Designing a minibinder against the thioesterase THEM4

The target was the acyl-coenzyme A thioesterase THEM4 from Rubrivirga, or possibly one domain of it, with this sequence: MDLAPEPGWTPLTPFWEALGTRSFVSSDADGDRLRVRYFSDEDGGTWARAVFGPGAEGPPGHVHGGALAALLDEAMGMAALSTGRVCVAGRIEVDFRSMVRLGEVVTVELALGEATPKKVPVTATLRRPGGATACEATGLFVDIGTDRLGRAAEAAGL

The site was largely helical, with contributions from loops and a strand. Against it lay three strands of a 66-residue minibinder, which began as: GKFRVIVIILFKEPDGKPNAEILNVDEKSKEDAMRKAQKEMEEAVEEMRKEGKEIKKTAKILFPVR

Co-folded model of the target and the binder:
């Protein structure tokens, strides 16, 4: 309830939920580290809404920079998936502009760059309540191919 | 806008090697995308079984897309 979509947003099922597996980032059963929901807007853009709890503390009362980076990595991967490819991050780069308080609901806007056959560039902007940008990220996501996907899934017990 | 369904099929080759198949289905409506994705998945699974492949898991993921 408290990570409500904007009007016109459609909730997305995360890749790992669809496969019945877990994400280090978003599969937090107790919810004390991170709760996140992913959405698509009417134009096909990808969005996330998230709130970090005490388990994600870095600076006192604020979200650890690594936790912010983990959310951005996962969210950019969700955006890359919308191109019909299963990807892993080849590189991510995060610029931290301001701190985020524990308990603040943040919004992440994702944008796809110009893709090549195997690579999908993605950018992410994380905004605090009120619209101020706290973090920006870029990532280059690499299509892993079907036989690597099969091997990874077997390693995960599928 | 339109809708994309990504179908993932996890399977083992006849020699036991793990592998996967990915199908992408785009349609103008959510209902048509899901219906076509289900049909294409079922056809692929049937062909894989005829080839001696062992289906381990299937999943469908819906995206509204541009």
């Amino acid at each position: 309830m408290d990570l409500a979509p904007e009007p016109g947003w459609t909730p997305l099922t995360p890749f790992w939920e669809a496969l019945g597996t877990r994400s280090f980032v978003s599969s937090d059963a107790d919810g004390d580290r991170l709760r996140v929901r992913y959405f698509s807007d009417e134009d096909g853009g990808t969005w996330a809404r998230a709130v970090f709890g005490p388990g994600a503390e870095g600076p006192p009362g604020h979200v650890h920079g690594g936790a912010l980076a983990a959310l951005l990595d996962e969210a950019m991967g969700m955006a890359a998936l919308s191109t019909g490819r299963v990807c892993v991050a080849g590189r991510i780069e995060v610029d931290f502009r301001s701190m985020v308080r524990l308990g603040e609901v943040v919004t992440v806007e994702l944008a796809l760059g110009e893709a090549t056959p195997k690579k999908v560039p993605v950018t992410a902007t994380l905004r605090r309540p009120g619209g101020a940008t706290a973090c920006e990220a870029t990532g280059l996501f690499v299509d892993i191919g079907t036989d690597r996907l099969g091997r990874a899934a077997e390693a995960a017990g599928l | 806008g339109k809708f994309r369904v990504i179908v993932i099929i996890l399977f083992k080759e006849p020699d036991g090697k793990p592998n996967a198949e990915i199908l992408n289905v785009d349609e103008k409506s959510k209902e048509d995308a899901m219906r076509k994705a289900q049909k294409e998945m079922e056809e692929a699974v049937e062909e894989m079984r005829k080839e001696g492949k062992e289906i381990k898991k299937t999943a469908k993921i819906l995206f509204p897309v541009r």

All structures were computed, and every effect on binding was estimated from them without experimental testing.

At the site, the target offered nonpolar side chains such as F15, L81 and L149, backbone groups at S82 through G84 and at T146, and acidic residues at D41 through D43 and at E154. Each design was made from, and compared with, the best one so far, called the baseline.

The first design made the substitution E21Q on the binder's second strand, where the glutamate only grazed target T146. Predicted affinity was essentially unchanged, and the baseline stayed. Glutamine was just as peripheral, suggesting that the charge mattered little here.

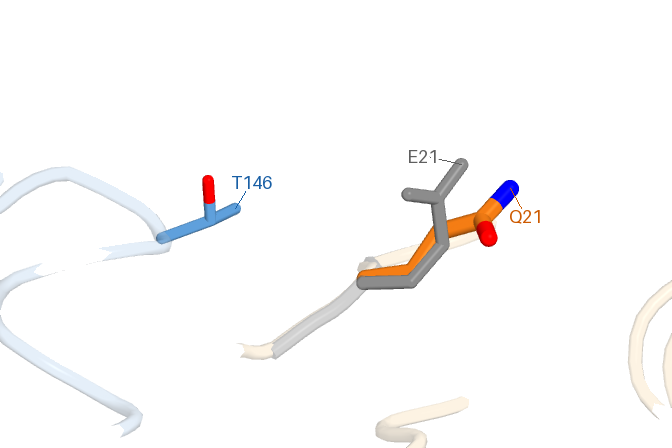
Binder substitution E21Q beside target T146, with the old side chain in gray, the new one in orange and the target in blue. Throughout, dashed lines are the polar contacts of just the one model drawn; the text goes by what most predictions agree on, which may be fewer bonds.

Next came R4A with R66H. Binder R4 had hydrogen-bonded to the backbone of target S82 and T83, while R66 hardly reached target D43 and G44. The pair was disfavored by the calculation. H66 gained a hydrogen bond to the D43 backbone, but A4 made no lasting contact, and binder N24 lost its bond to target G84. Those losses may have outweighed the gain, though neither substitution was tested alone.

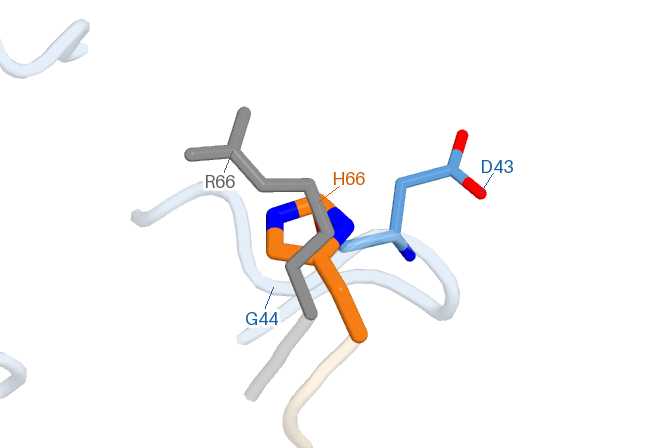
Binder substitution R66H near target D43 and G44.

A20Y replaced a second-strand alanine that nestled against target T146 and L149 and shared a backbone-to-backbone hydrogen bond with T146. This was predicted to diminish binding greatly. No reliable bound arrangement emerged, probably because a tyrosine ring could not fit where the backbones came so close.

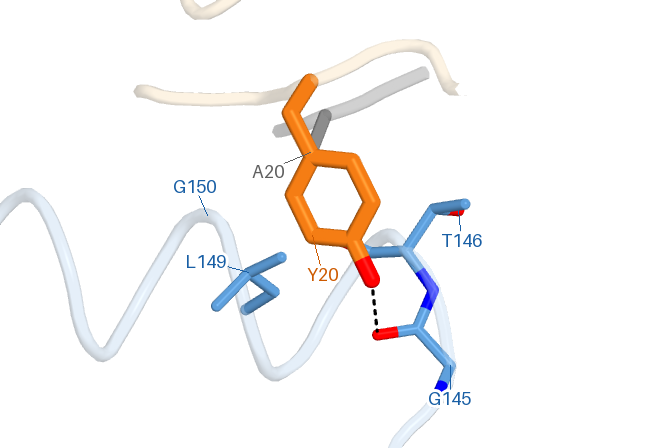
Binder substitution A20Y with target T146, L149 and G150.

Another design combined I6M and V65I. On the first strand, I6 rested on target L81 and G84; on the third, V65 brushed target G44 and S82. Predicted affinity was higher, and this became the baseline. M6 kept the old contacts and reached target R85 and V86, while I65 remained marginal. Methionine's longer, flexible chain offered a plausible explanation, but I65 could also have contributed.

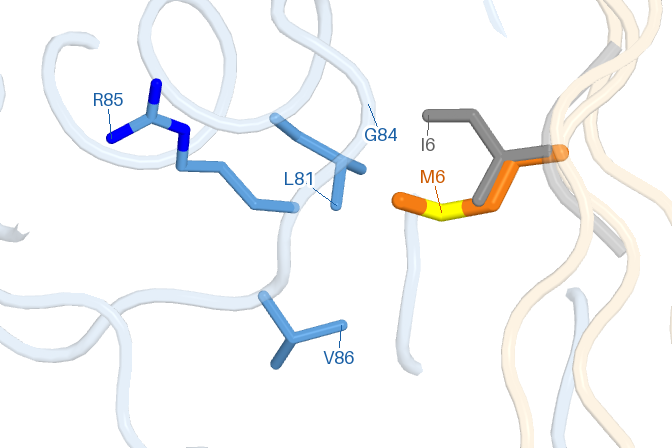
Binder substitution I6M with target L81, G84, R85 and V86.

N24D changed an asparagine that lay against target G84 and hydrogen-bonded to its backbone. The predicted effect was negative. D24 lost that bond and scarcely met G84. Asparagine's amide can donate a hydrogen bond to a backbone carbonyl and aspartate's carboxylate cannot, which likely explained the difference.

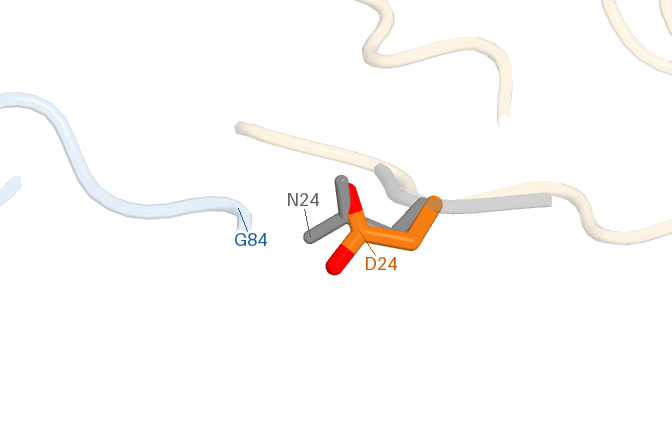
Binder substitution N24D beside target G84.

R4Y was then paired with L62A, replacing the arginine bonded to target S82 and T83 and a leucine that skimmed target L12. Predicted affinity was lower. Y4 hydrogen-bonded to the backbone of target G84 instead, A62 stayed peripheral, and binder P64 lost its backbone bond to target S40. Tyrosine may have been a poor stand-in for arginine, although L62A could have shared the blame.

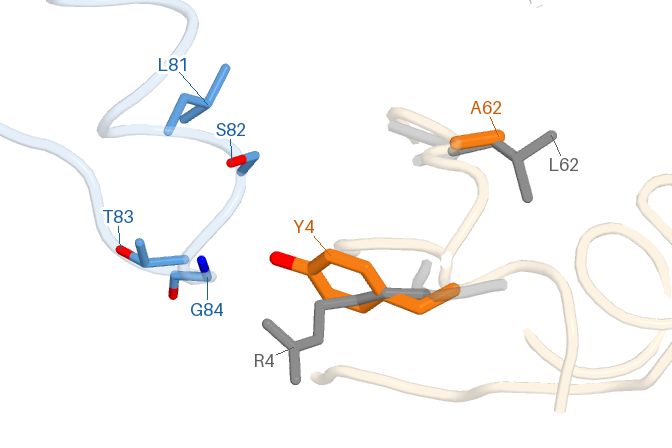
Binder substitutions R4Y and L62A, with target L81 through G84.

A20I returned to the alanine tucked against target T146 and L149. The calculation disfavored it. Isoleucine touched target L149 and A153, but the backbone hydrogen bonding to T146 disappeared. As with tyrosine, extra bulk seemed to hold the chains apart.

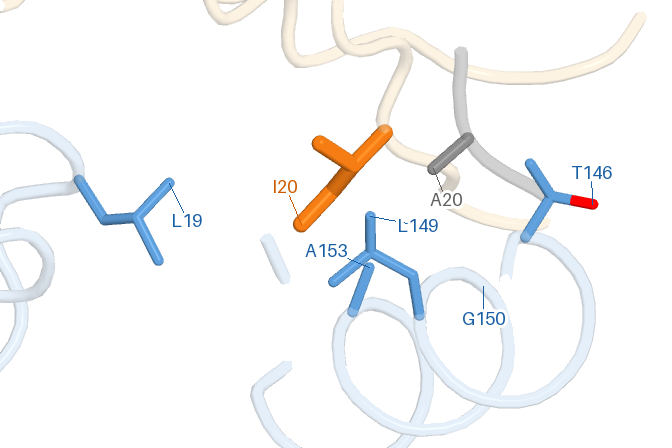
Binder substitution A20I with target T146, L149 and A153.

On the third strand, I61L altered a residue that sat against target F15 and A18. It was predicted to boost binding and was carried forward. Leucine retained both contacts and added target T13. Since the two side chains are the same size, moving the branch point presumably improved the fit.

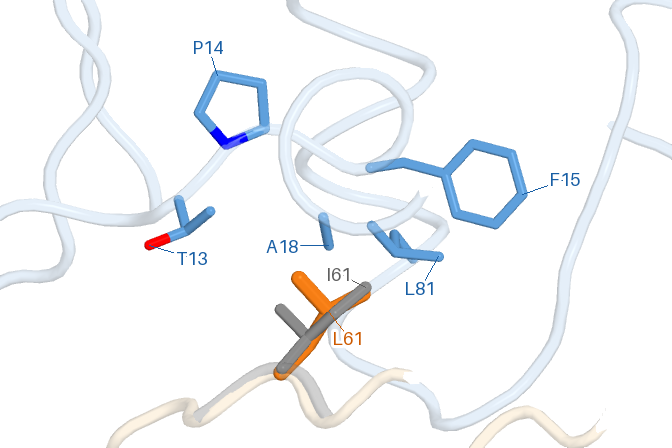
Binder substitution I61L with target T13, F15 and A18.

K57V and R66V came together. Binder K57 had leaned on target L19, and R66 had only fleeting contact with target D43. The design was predicted to diminish binding. V57 touched target L158 instead of L19, and V66 settled against D43. Lysine's long hydrocarbon stem may have been useful, but the two effects could not be separated.

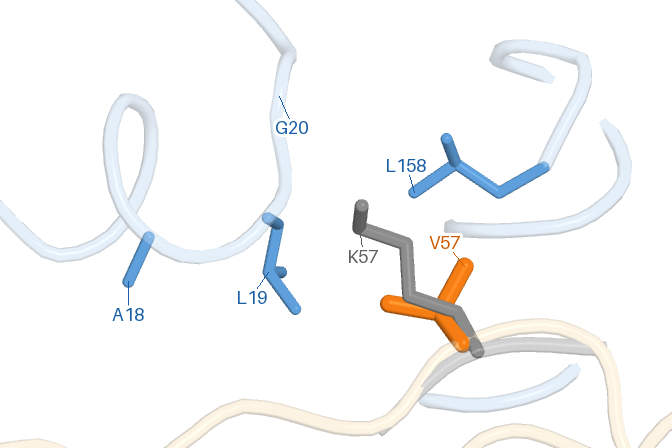
Binder substitution K57V with target L19 and L158.

P18K with L61R changed a proline lying against target G150, R151 and E154, and the leucine against target T13, F15 and A18. Predicted affinity was far lower, and the binder could not be placed with confidence. Burying arginine's charge beside F15 was one possible cause; losing the compact proline was another.

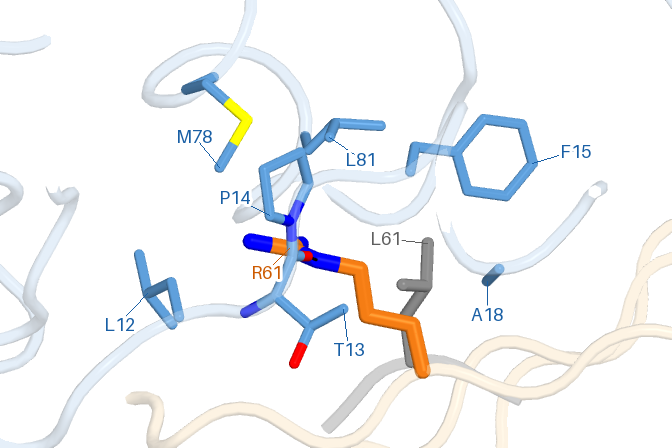
Binder substitution L61R with target T13, F15, A18 and L81.

M6Q and I22D replaced the methionine contacting target L81, G84 and R85, and an isoleucine contacting target T146 and L149. The calculation strongly disfavored this design and gave no dependable complex. Both substitutions put polar groups against target leucines, where shedding water would probably have been costly.

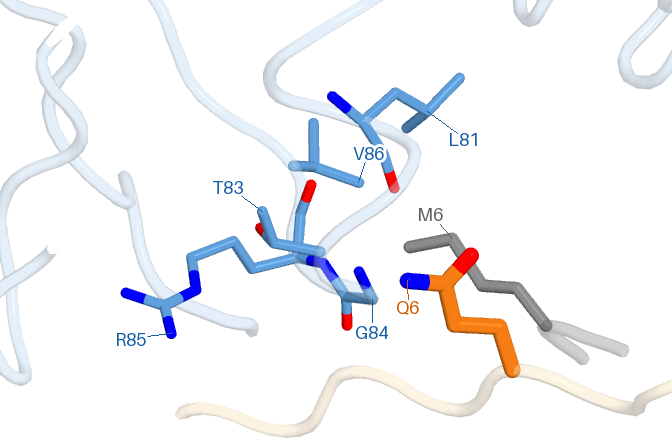
Binder substitution M6Q, overlaid on the baseline pose, with target L81, G84, R85 and V86.

A20S was tried with F63H, changing the alanine beside target T146 and L149 and a phenylalanine resting on target L81 and S82. The predicted effect was about neutral, so the baseline stood. S20 preserved the backbone-to-backbone bond to T146, and its hydroxyl also bonded to that backbone. H63 kept both of phenylalanine's contacts. Serine was apparently small enough, and histidine an adequate ring.

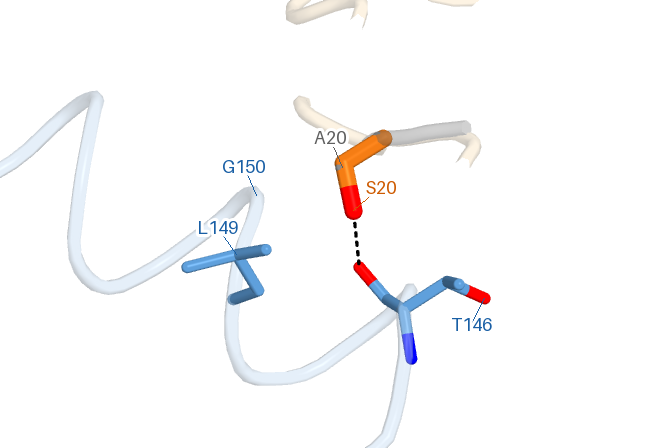
Binder substitution A20S with target T146, L149 and G150.

L10K and L61F exchanged two leucines, the first touching target A153 and L158, the second target T13, F15 and A18. The predicted effect was strongly negative, with no trustworthy binding geometry. A charge on a nonpolar patch, an oversized ring at binder position 61, or both could have been responsible.

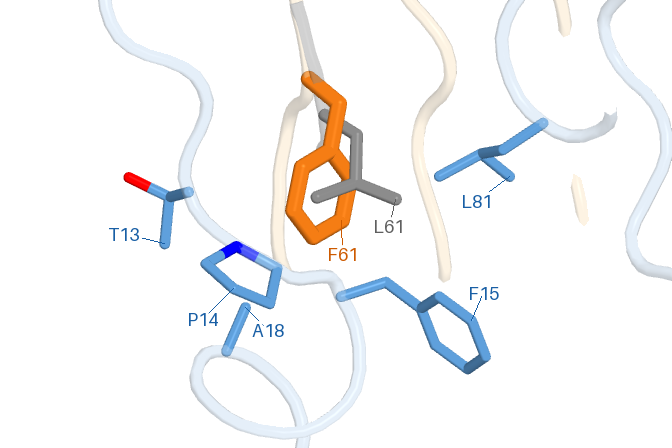
Binder substitution L61F with target T13, F15 and A18.

E21D shortened the glutamate at the fringe of target T146. Predicted affinity hardly moved, and the substitution was not kept. Aspartate, like glutamine, stayed on the fringe, consistent with a side chain that contributed little.

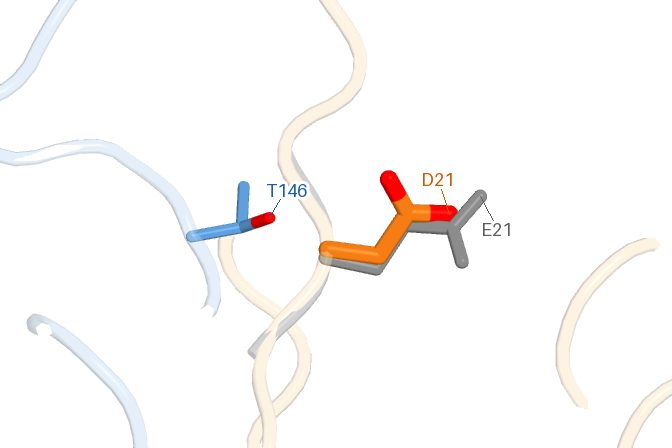
Binder substitution E21D beside target T146.

P64R replaced a third-strand proline that contacted target T10 and S40. It was favored by the calculation and joined the baseline. R64 kept those contacts, extended to target D41 and E42, and bonded to S40 through its backbone. A long, positive side chain plausibly suited this acidic edge, although no salt bridge was seen.

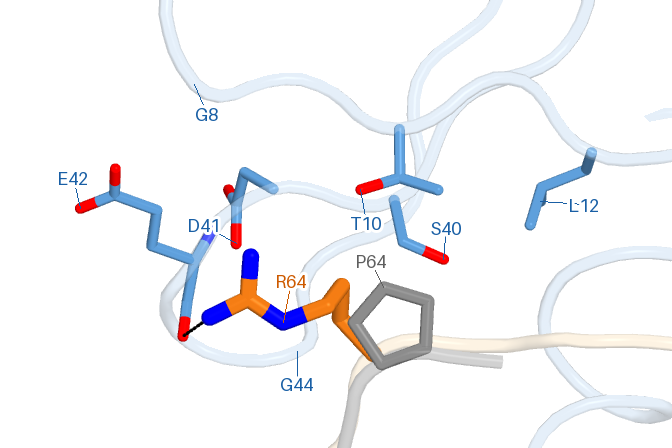
Binder substitution P64R with target T10, S40, D41 and E42.

One position along, I65Y changed a residue that lightly brushed target D43, G44 and S82. It was predicted to diminish binding sharply. Tyrosine still grazed D43 and G44, and the contacts did not explain so large an effect.

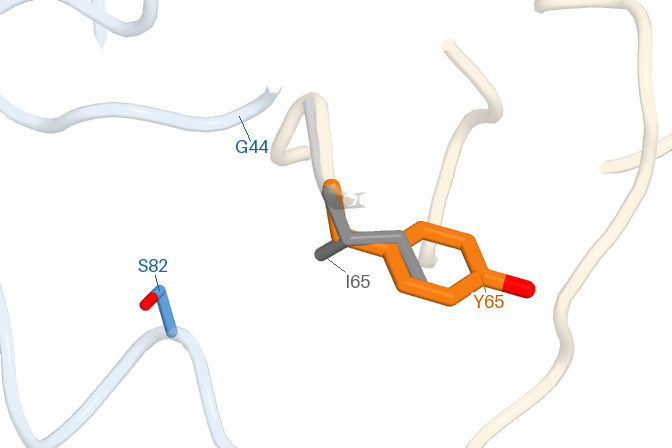
Binder substitution I65Y with target G44 and S82.

At the binder's amino terminus, G1S was combined with F3W. G1 had scarcely reached target E42, and F3 had no consistent target contact. The predicted effect was positive, and both were kept. S1 hydrogen-bonded to the E42 backbone, while W3 lay against target T10. The added hydroxyl and the larger ring each appeared to extend the interface, so neither could take sole credit.

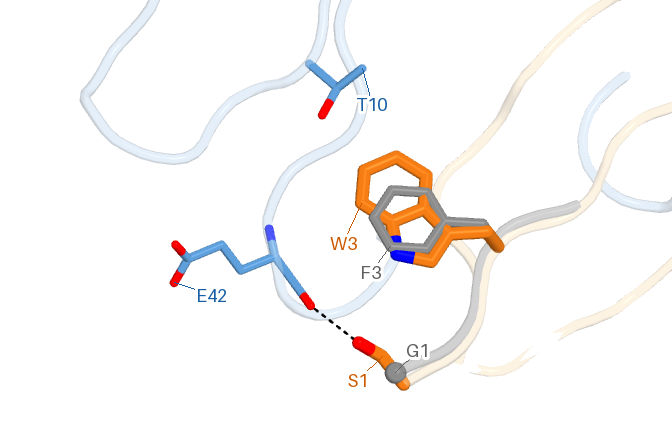
Binder substitutions G1S and F3W with target T10 and E42.

That design was the best overall, with far higher predicted affinity than the start and a confidently modeled interface. It carried G1S, F3W, I6M, I61L, P64R and V65I: SKWRVMVIILFKEPDGKPNAEILNVDEKSKEDAMRKAQKEMEEAVEEMRKEGKEIKKTAKLLFRIR

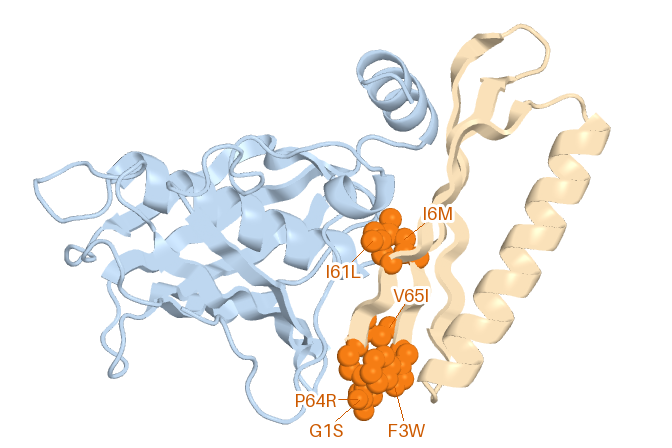
The final complex, with the target in pale blue, the binder in pale orange and side chains that differed from the start as orange spheres.

So what did this target want from a binder? The predictions favored a largely nonpolar face: binder M6 against target L81, I8 and L61 against F15, L10 against A153 and L158, and I22 against L149. Leucine was preferred to isoleucine at binder position 61, and either phenylalanine or histidine appeared to serve at 63. Position 20 called for a small residue, alanine or serine, that let the backbone bond to target T146.

Around that face, the predictions favored keeping binder R4 and N24 as hydrogen-bond partners for the target backbone from S82 to G84. They also favored R64 and the S1 and W3 pair near target T10 and E42. Binder K12 formed a salt bridge with target E154 in both the starting and final models, but was never varied.

The calculations argued against bulk at binder position 20, aspartate at 24 and tyrosine at 65. On the less certain evidence of paired substitutions, they also discouraged shortening K57 and bringing charged or polar side chains into the nonpolar contacts at binder positions 6, 10, 18, 22 and 61.